Nanobody mutants against a RelE/ParE family toxin

The target is the RelE/ParE family toxin component of a toxin-antitoxin system from Campylobacterota.

Target sequence, possibly one domain of the protein: MKIIKNISFDDNLLSILKYISKDSISRAKNFKNQLDKKIKNIPNMPFKARQSIHFNDIFVRDLIFKGYTIPYLIDEDLDVIVILDIFKWQTR

Starting nanobody, numbered sequentially rather than by an antibody scheme: QLQLVESGGGLVQAGGSLRLSCTASGSAYIMGWFRQGPGKEREFVAVIWIRFGVTYYVDSVKGRFTISRDNAKNTLYLQMNSLKSEDTAVYYCAATVAPGTGLYYWGKGTRVTVSS

Every structure and every effect on binding described here is a computer prediction, not a measurement.

1. What happens on changing the nanobody's Tyr56 to Gln? The mutant ranks lower than the starting design, which remains the baseline. The mutation trades an aromatic ring for a flexible polar side chain, which may remove useful packing surface. Neither version can be placed reliably on the target, so no specific contact explains the drop.

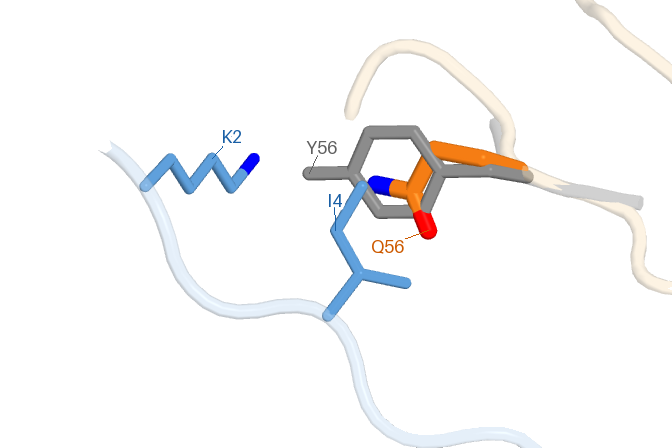
Tyr56 to Gln, with the old side chain in gray, the new one in orange, and target residues Lys2 and Ile4 in blue. Each close-up shows one of several predicted models, with close polar atoms joined by dashes; some don't hold up in repeat predictions, and the text doesn't count them.

2. How does the nanobody respond to Tyr29 to Phe? It scores about level with the baseline, and the mutation is not kept. The binding geometry is uncertain before and after, but the result suggests that the tyrosine hydroxyl adds little at this stage.

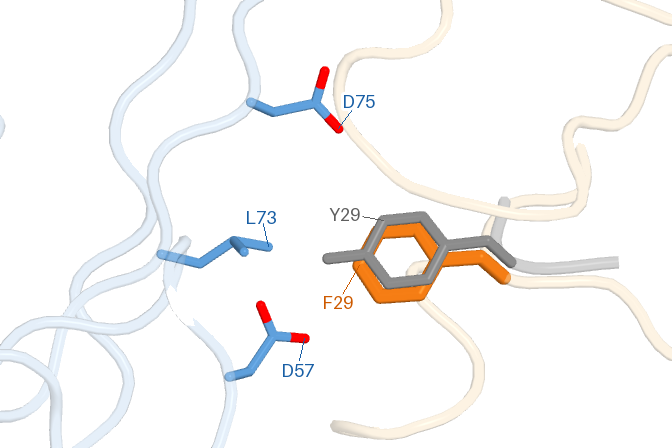
Tyr29 to Phe, shown with target residues Asp57, Leu73 and Asp75.

3. What about Tyr29 to Gln at the same position? This mutant is predicted to bind worse, so Tyr29 stays. Glutamine offers less hydrophobic surface than tyrosine, but without a dependable model of either complex, the cause remains open.

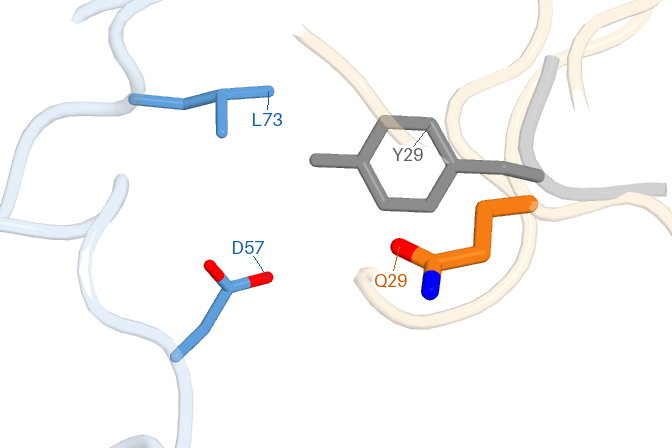
Tyr29 to Gln, shown with target residues Asp57 and Leu73.

4. What comes of changing the nanobody's Arg51 to Tyr? The mutant scores below the baseline and is set aside. A long, positively charged side chain gives way to a neutral ring. The charge or the reach of arginine may matter, though both complexes are too uncertain to tell.

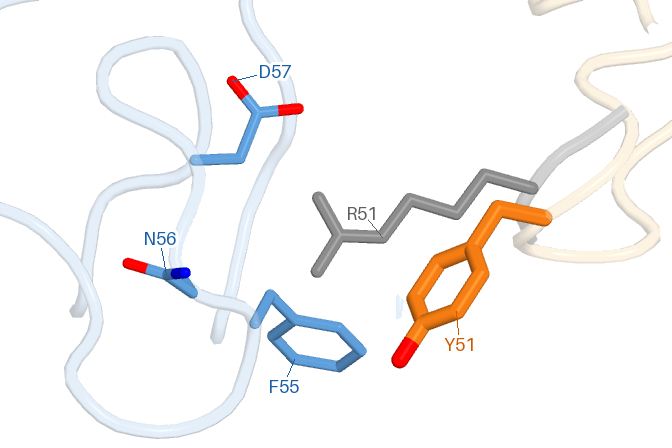
Arg51 to Tyr, with Phe55, Asn56 and Asp57 of the target.

5. How does Tyr29 to Leu in the nanobody compare? Its rank is essentially unchanged, and the starting design is still the baseline. There is again no trustworthy placement to read contacts from, but an aromatic ring does not appear to be required here.

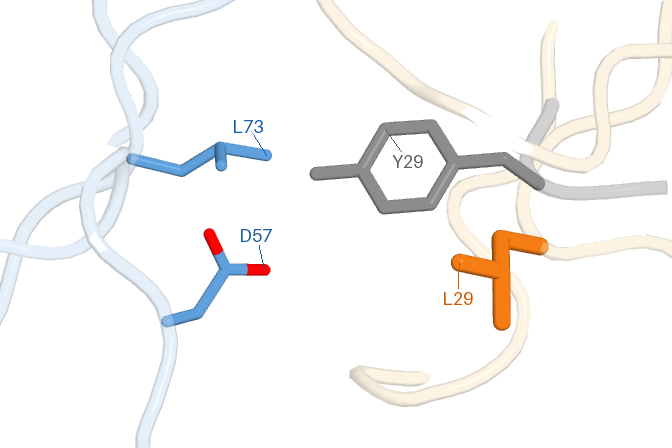
Tyr29 to Leu, with Asp57 and Leu73 of the target.

6. What is the effect of mutating the nanobody's Gly100 to Asn? The mutant is predicted to bind far better and becomes the baseline. The nanobody now takes a well-defined position, with Asn100 resting against target Phe59 and Glu76 and hydrogen bonding to the backbone of target Ile74 and Glu76. Glycine has no side chain to do this, whereas an amide can both donate and accept hydrogen bonds. These directional bonds, perhaps helped by a less flexible loop, probably anchor the nanobody.

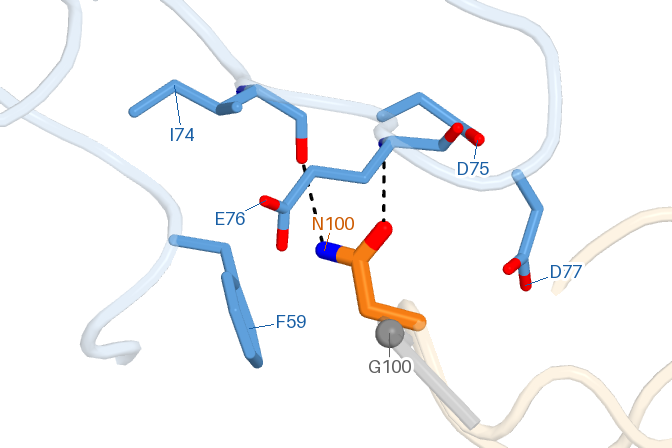
Gly100 to Asn, shown with target residues Phe59, Ile74, Asp75, Glu76 and Asp77.

7. Next door in the same loop, what does Pro99 to Leu do? It ranks higher and is carried forward along with Asn100. Proline lies against target Phe59 alone, while leucine keeps that contact and also reaches target Leu73 and Asp75. The longer side chain likely covers more of the hydrophobic patch formed by Phe59 and Leu73.

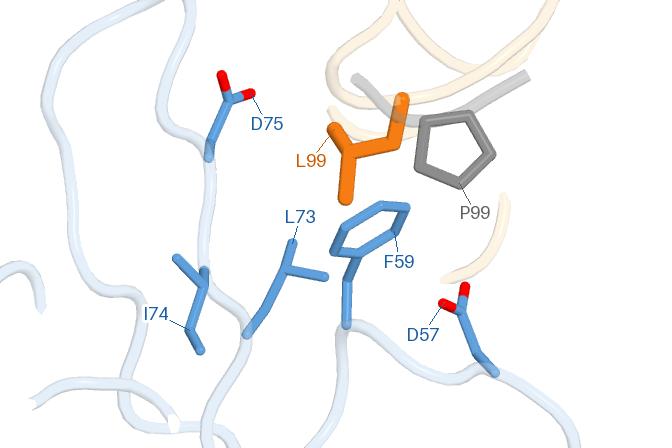
Pro99 to Leu, shown with target residues Asp57, Phe59, Leu73, Ile74 and Asp75.

8. Where does the nanobody rank after Thr101 to Ser? It roughly ties with the baseline, so Thr101 stays. Either residue only grazes target Asp77, which suggests that threonine's extra methyl group has little to do at the interface.

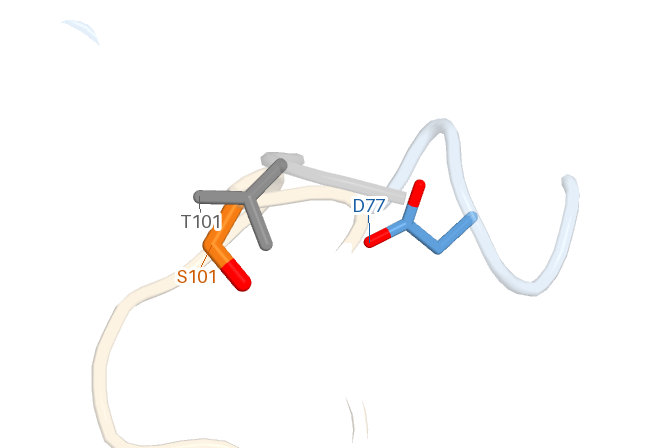
Thr101 to Ser, with Asp77 of the target.

9. What follows from changing the nanobody's Tyr104 to Trp? The mutant scores above the baseline and replaces it. Tyrosine simply sits against target Asp77, while tryptophan also hydrogen bonds to it and extends onto target Leu78. The indole seems well matched to this loop, offering an NH to the acidic residue and a broad nonpolar face to the leucine.

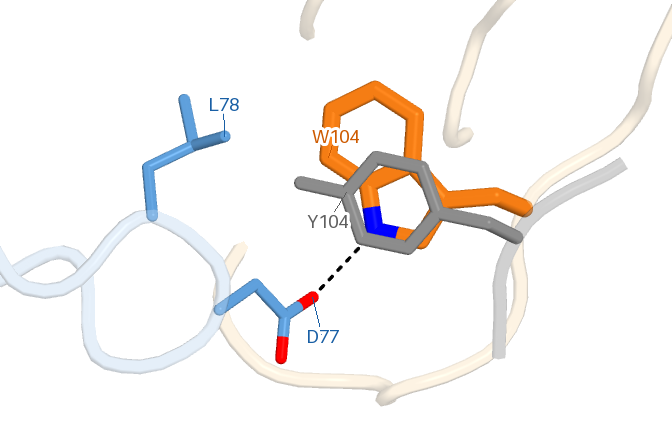
Tyr104 to Trp, with Asp77 and Leu78 of the target.

10. How does the nanobody fare with Tyr29 to Lys and Leu99 to Tyr together? It is predicted to bind better, and both mutations enter the baseline. At position 29, a hydrogen bond to target Asp57 becomes a salt bridge. Tyr99 keeps leucine's contacts with target Phe59 and Leu73, and meets Asp57 in place of Asp75. Charge pairing and aromatic packing are both plausible sources of the gain, but the mutations arrive together, so neither can be given the credit.

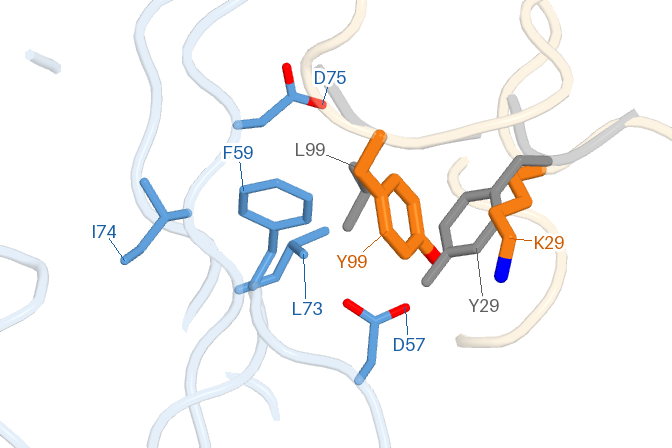
Tyr29 to Lys and Leu99 to Tyr, shown with target residues Asp57, Phe59, Leu73, Ile74 and Asp75.

11. What if the nanobody's Trp49 to Tyr is paired with Trp104 to Tyr? The mutant ranks about even with the baseline, which keeps both tryptophans. Trp49 covers target Ile4, Leu73, Asp75, Leu78, Val80 and Val82, and hydrogen bonds to Asp75. Tyr49 preserves that bond but covers only Leu73, Asp75 and Val82, while Tyr104 just brushes target Asp77 and Leu78. Elsewhere, nanobody Val54 gains contact with target Ile4, and Asn100 stops resting against target Glu76. The thinner contacts do not explain the tie, though tyrosine may retain what matters most at position 49: a ring bearing a hydrogen bond donor.

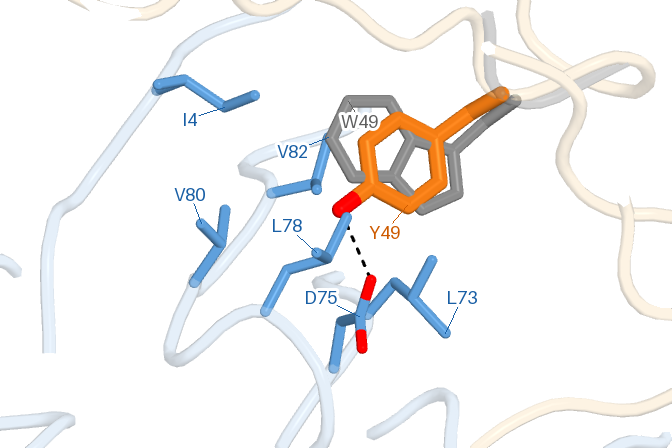
Trp49 to Tyr, shown with target residues Ile4, Leu73, Asp75, Leu78, Val80 and Val82.

12. What does Ala28 to Ser do to the nanobody? Predicted binding stays about the same, and Ala28 is retained. Neither residue makes lasting contact with the target. The salt bridge between nanobody Lys29 and target Asp57 disappears in this model without evident cost, a hint that it is not essential.

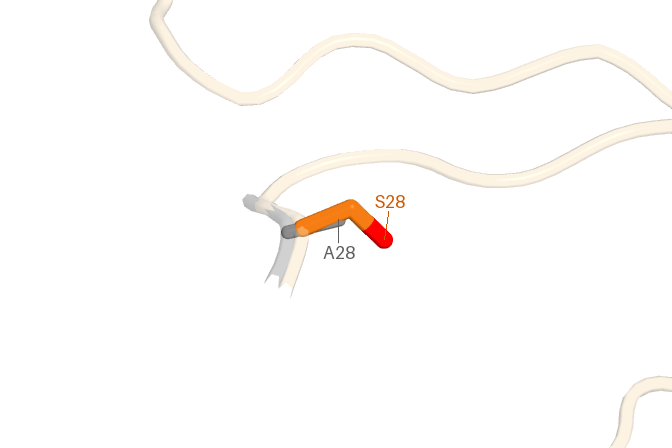
Ala28 to Ser, with no target residue near enough to be drawn.

13. How do Ala98 to Lys and Tyr99 to Pro work out in combination? The mutant ranks lower, and neither mutation is kept. Nanobody position 98 has no consistent target partner as alanine or lysine. Proline gives up tyrosine's contacts with target Asp57, Phe59 and Leu73, and only skims Asp77. Nanobody Asn100 gains a backbone hydrogen bond to target Asp77 but loses its packing against Glu76, and the Lys29 salt bridge goes too. Uncovering the hydrophobic patch would fit proline's ranking below leucine earlier, although Lys98 may also contribute.

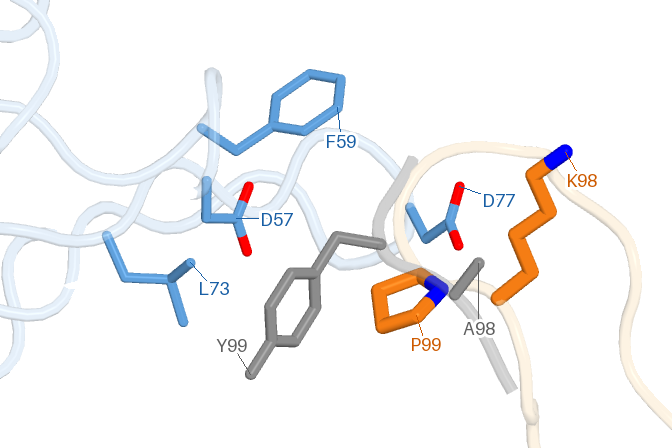
Ala98 to Lys and Tyr99 to Pro, with Asp57, Phe59, Leu73 and Asp77 of the target.

14. What is the result of Trp49 to Leu in the nanobody? It scores far below the baseline and is dropped. Of the broad target surface under tryptophan, leucine reaches only Val82, and it cannot supply the hydrogen bond to Asp75. The nanobody also loses the Lys29 salt bridge, the hydrogen bond from Arg51 to the backbone of target Phe55, and the packing of Asn100 against target Glu76. New contacts from Ile30 to target Leu78 and from Asn100 to target Asp75 evidently do not compensate. Hydrophobic character alone seems insufficient here.

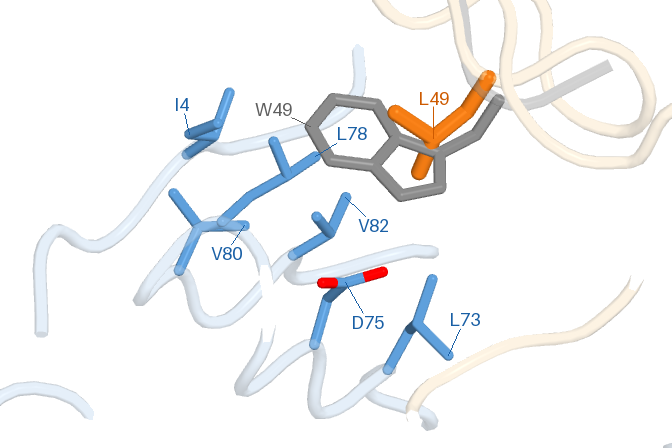
Trp49 to Leu, shown with target residues Ile4, Leu73, Asp75, Leu78, Val80 and Val82.

15. And Trp49 to Ile? This mutant is predicted to bind worse than the baseline, so Trp49 stays. Isoleucine meets only target Leu73, and the hydrogen bond to Asp75 is gone. Nanobody Ile30 again picks up target Leu78, and Asn100 shifts its packing from target Glu76 to Asp75. The nanobody's Lys29 and Arg51 interactions survive, which may be why the penalty is smaller than with leucine. Both results point to a need for a large ring with a polar group.

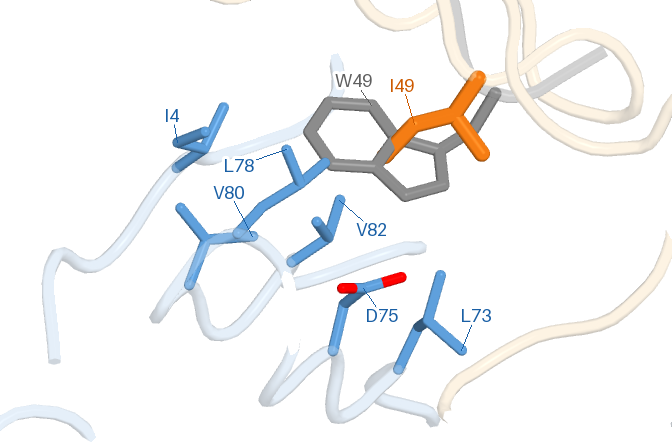
Trp49 to Ile, with Ile4, Leu73, Asp75, Leu78, Val80 and Val82 of the target.

16. What happens when the nanobody's Ile30 is changed to Val? The mutant scores on a par with the baseline and is not adopted. Both side chains make only glancing contact with target Asp75 and Leu78, so removing a carbon probably leaves the interface much as it was.

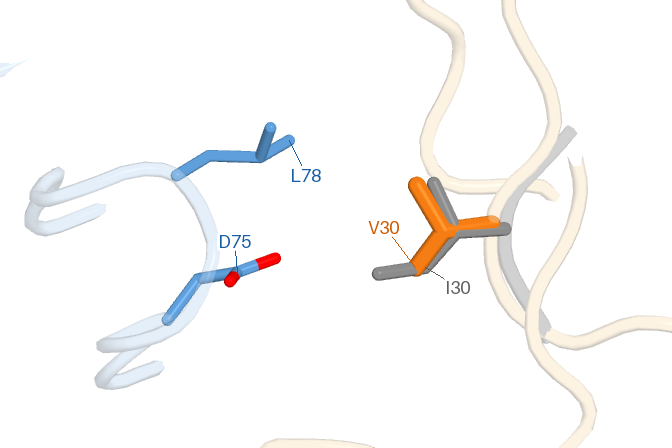
Ile30 to Val, shown with target residues Asp75 and Leu78.

17. How does Trp104 to Arg affect the nanobody? It ranks lower, and Trp104 is retained. Arginine could in principle pair with target Asp77, but it forms no stable contact in the model. The hydrogen bond to Asp77 and the packing against Asp77 and Leu78 are lost, suggesting that a flexible, charged side chain cannot stand in for the rigid ring.

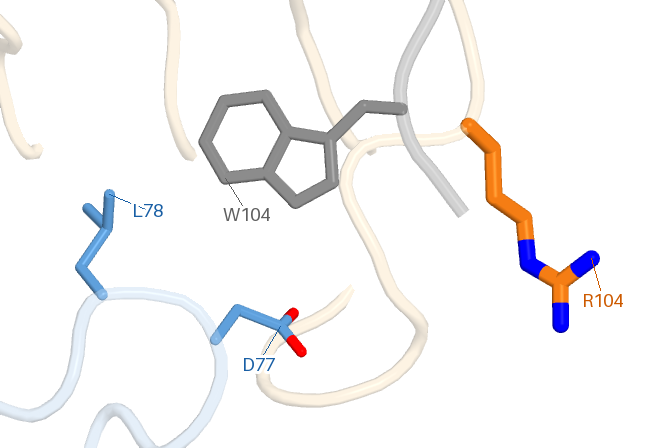
Trp104 to Arg, with Asp77 and Leu78 of the target.

18. What do Tyr99 to Lys and Trp104 to His do together? The mutant is predicted to bind far worse, and the baseline stands. Neither new residue holds on to the target, so position 99 leaves target Asp57, Phe59 and Leu73, and position 104 leaves Asp77 and Leu78. The nanobody shifts: its Lys29 switches from target Asp57 to Asp77, and its Arg51 takes up a salt bridge with Asp57. Its Ile30 replaces Val47 against target Leu78, and Arg51 no longer lies against target Phe55. The new charge pairs apparently cannot make up for the lost aromatic packing, though the share due to each mutation is unknown.

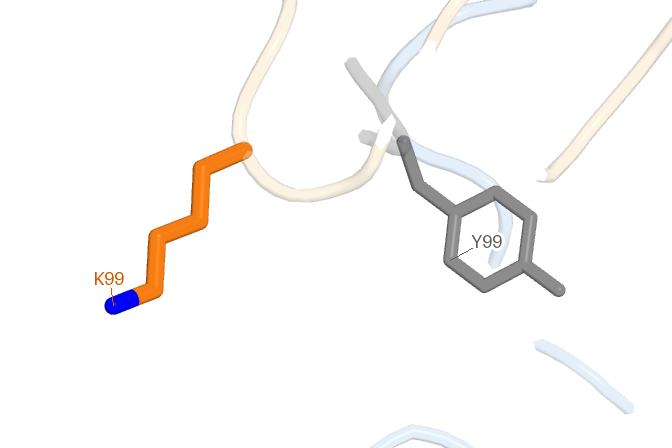
Tyr99 to Lys, with the old nanobody overlaid on the new pose and no target residue near enough to be drawn.

The best design overall is mutant 10, which carries Tyr29 to Lys, Pro99 to Tyr, Gly100 to Asn and Tyr104 to Trp. It is predicted to bind far better than the starting nanobody, and its interface is modelled with confidence.

Final sequence: QLQLVESGGGLVQAGGSLRLSCTASGSAKIMGWFRQGPGKEREFVAVIWIRFGVTYYVDSVKGRFTISRDNAKNTLYLQMNSLKSEDTAVYYCAATVAYNTGLWYWGKGTRVTVSS

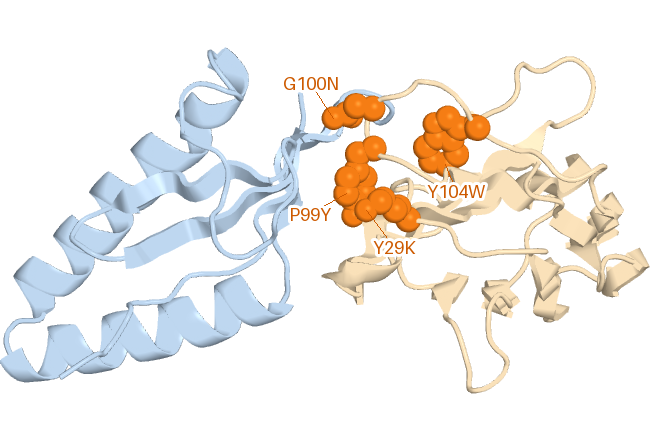
The final complex, with the target in pale blue, the nanobody in pale orange, and the side chains that differ from the start as orange spheres.

What does this target want from a binder? The predictions favor a polar anchor surrounded by aromatic packing. Asn100, the largest gain in the series, bonds to the target backbone at Ile74 and Glu76. Nanobody position 49 favors a ring that covers the hydrophobic surface around target Leu73 and Val82 while hydrogen bonding to Asp75, meaning tryptophan or possibly tyrosine. Position 99 favors a bulky side chain such as leucine or tyrosine against target Phe59 and Leu73, and position 104 favors tryptophan against target Asp77 and Leu78.

Around this core, nanobody Arg51 engages target Phe55, and Tyr56 lies against target Lys2 and Ile4; both look worth keeping. Nanobody Lys29 complements target Asp57, though its separate value is unproven. Conservative mutations at nanobody positions 28, 30 and 101 make little difference. The predictions disfavor glycine at 100, leucine or isoleucine at 49, proline at 99 and glutamine at 29, and they argue against trading the rings at 99 and 104 for basic side chains merely because acidic target residues are nearby.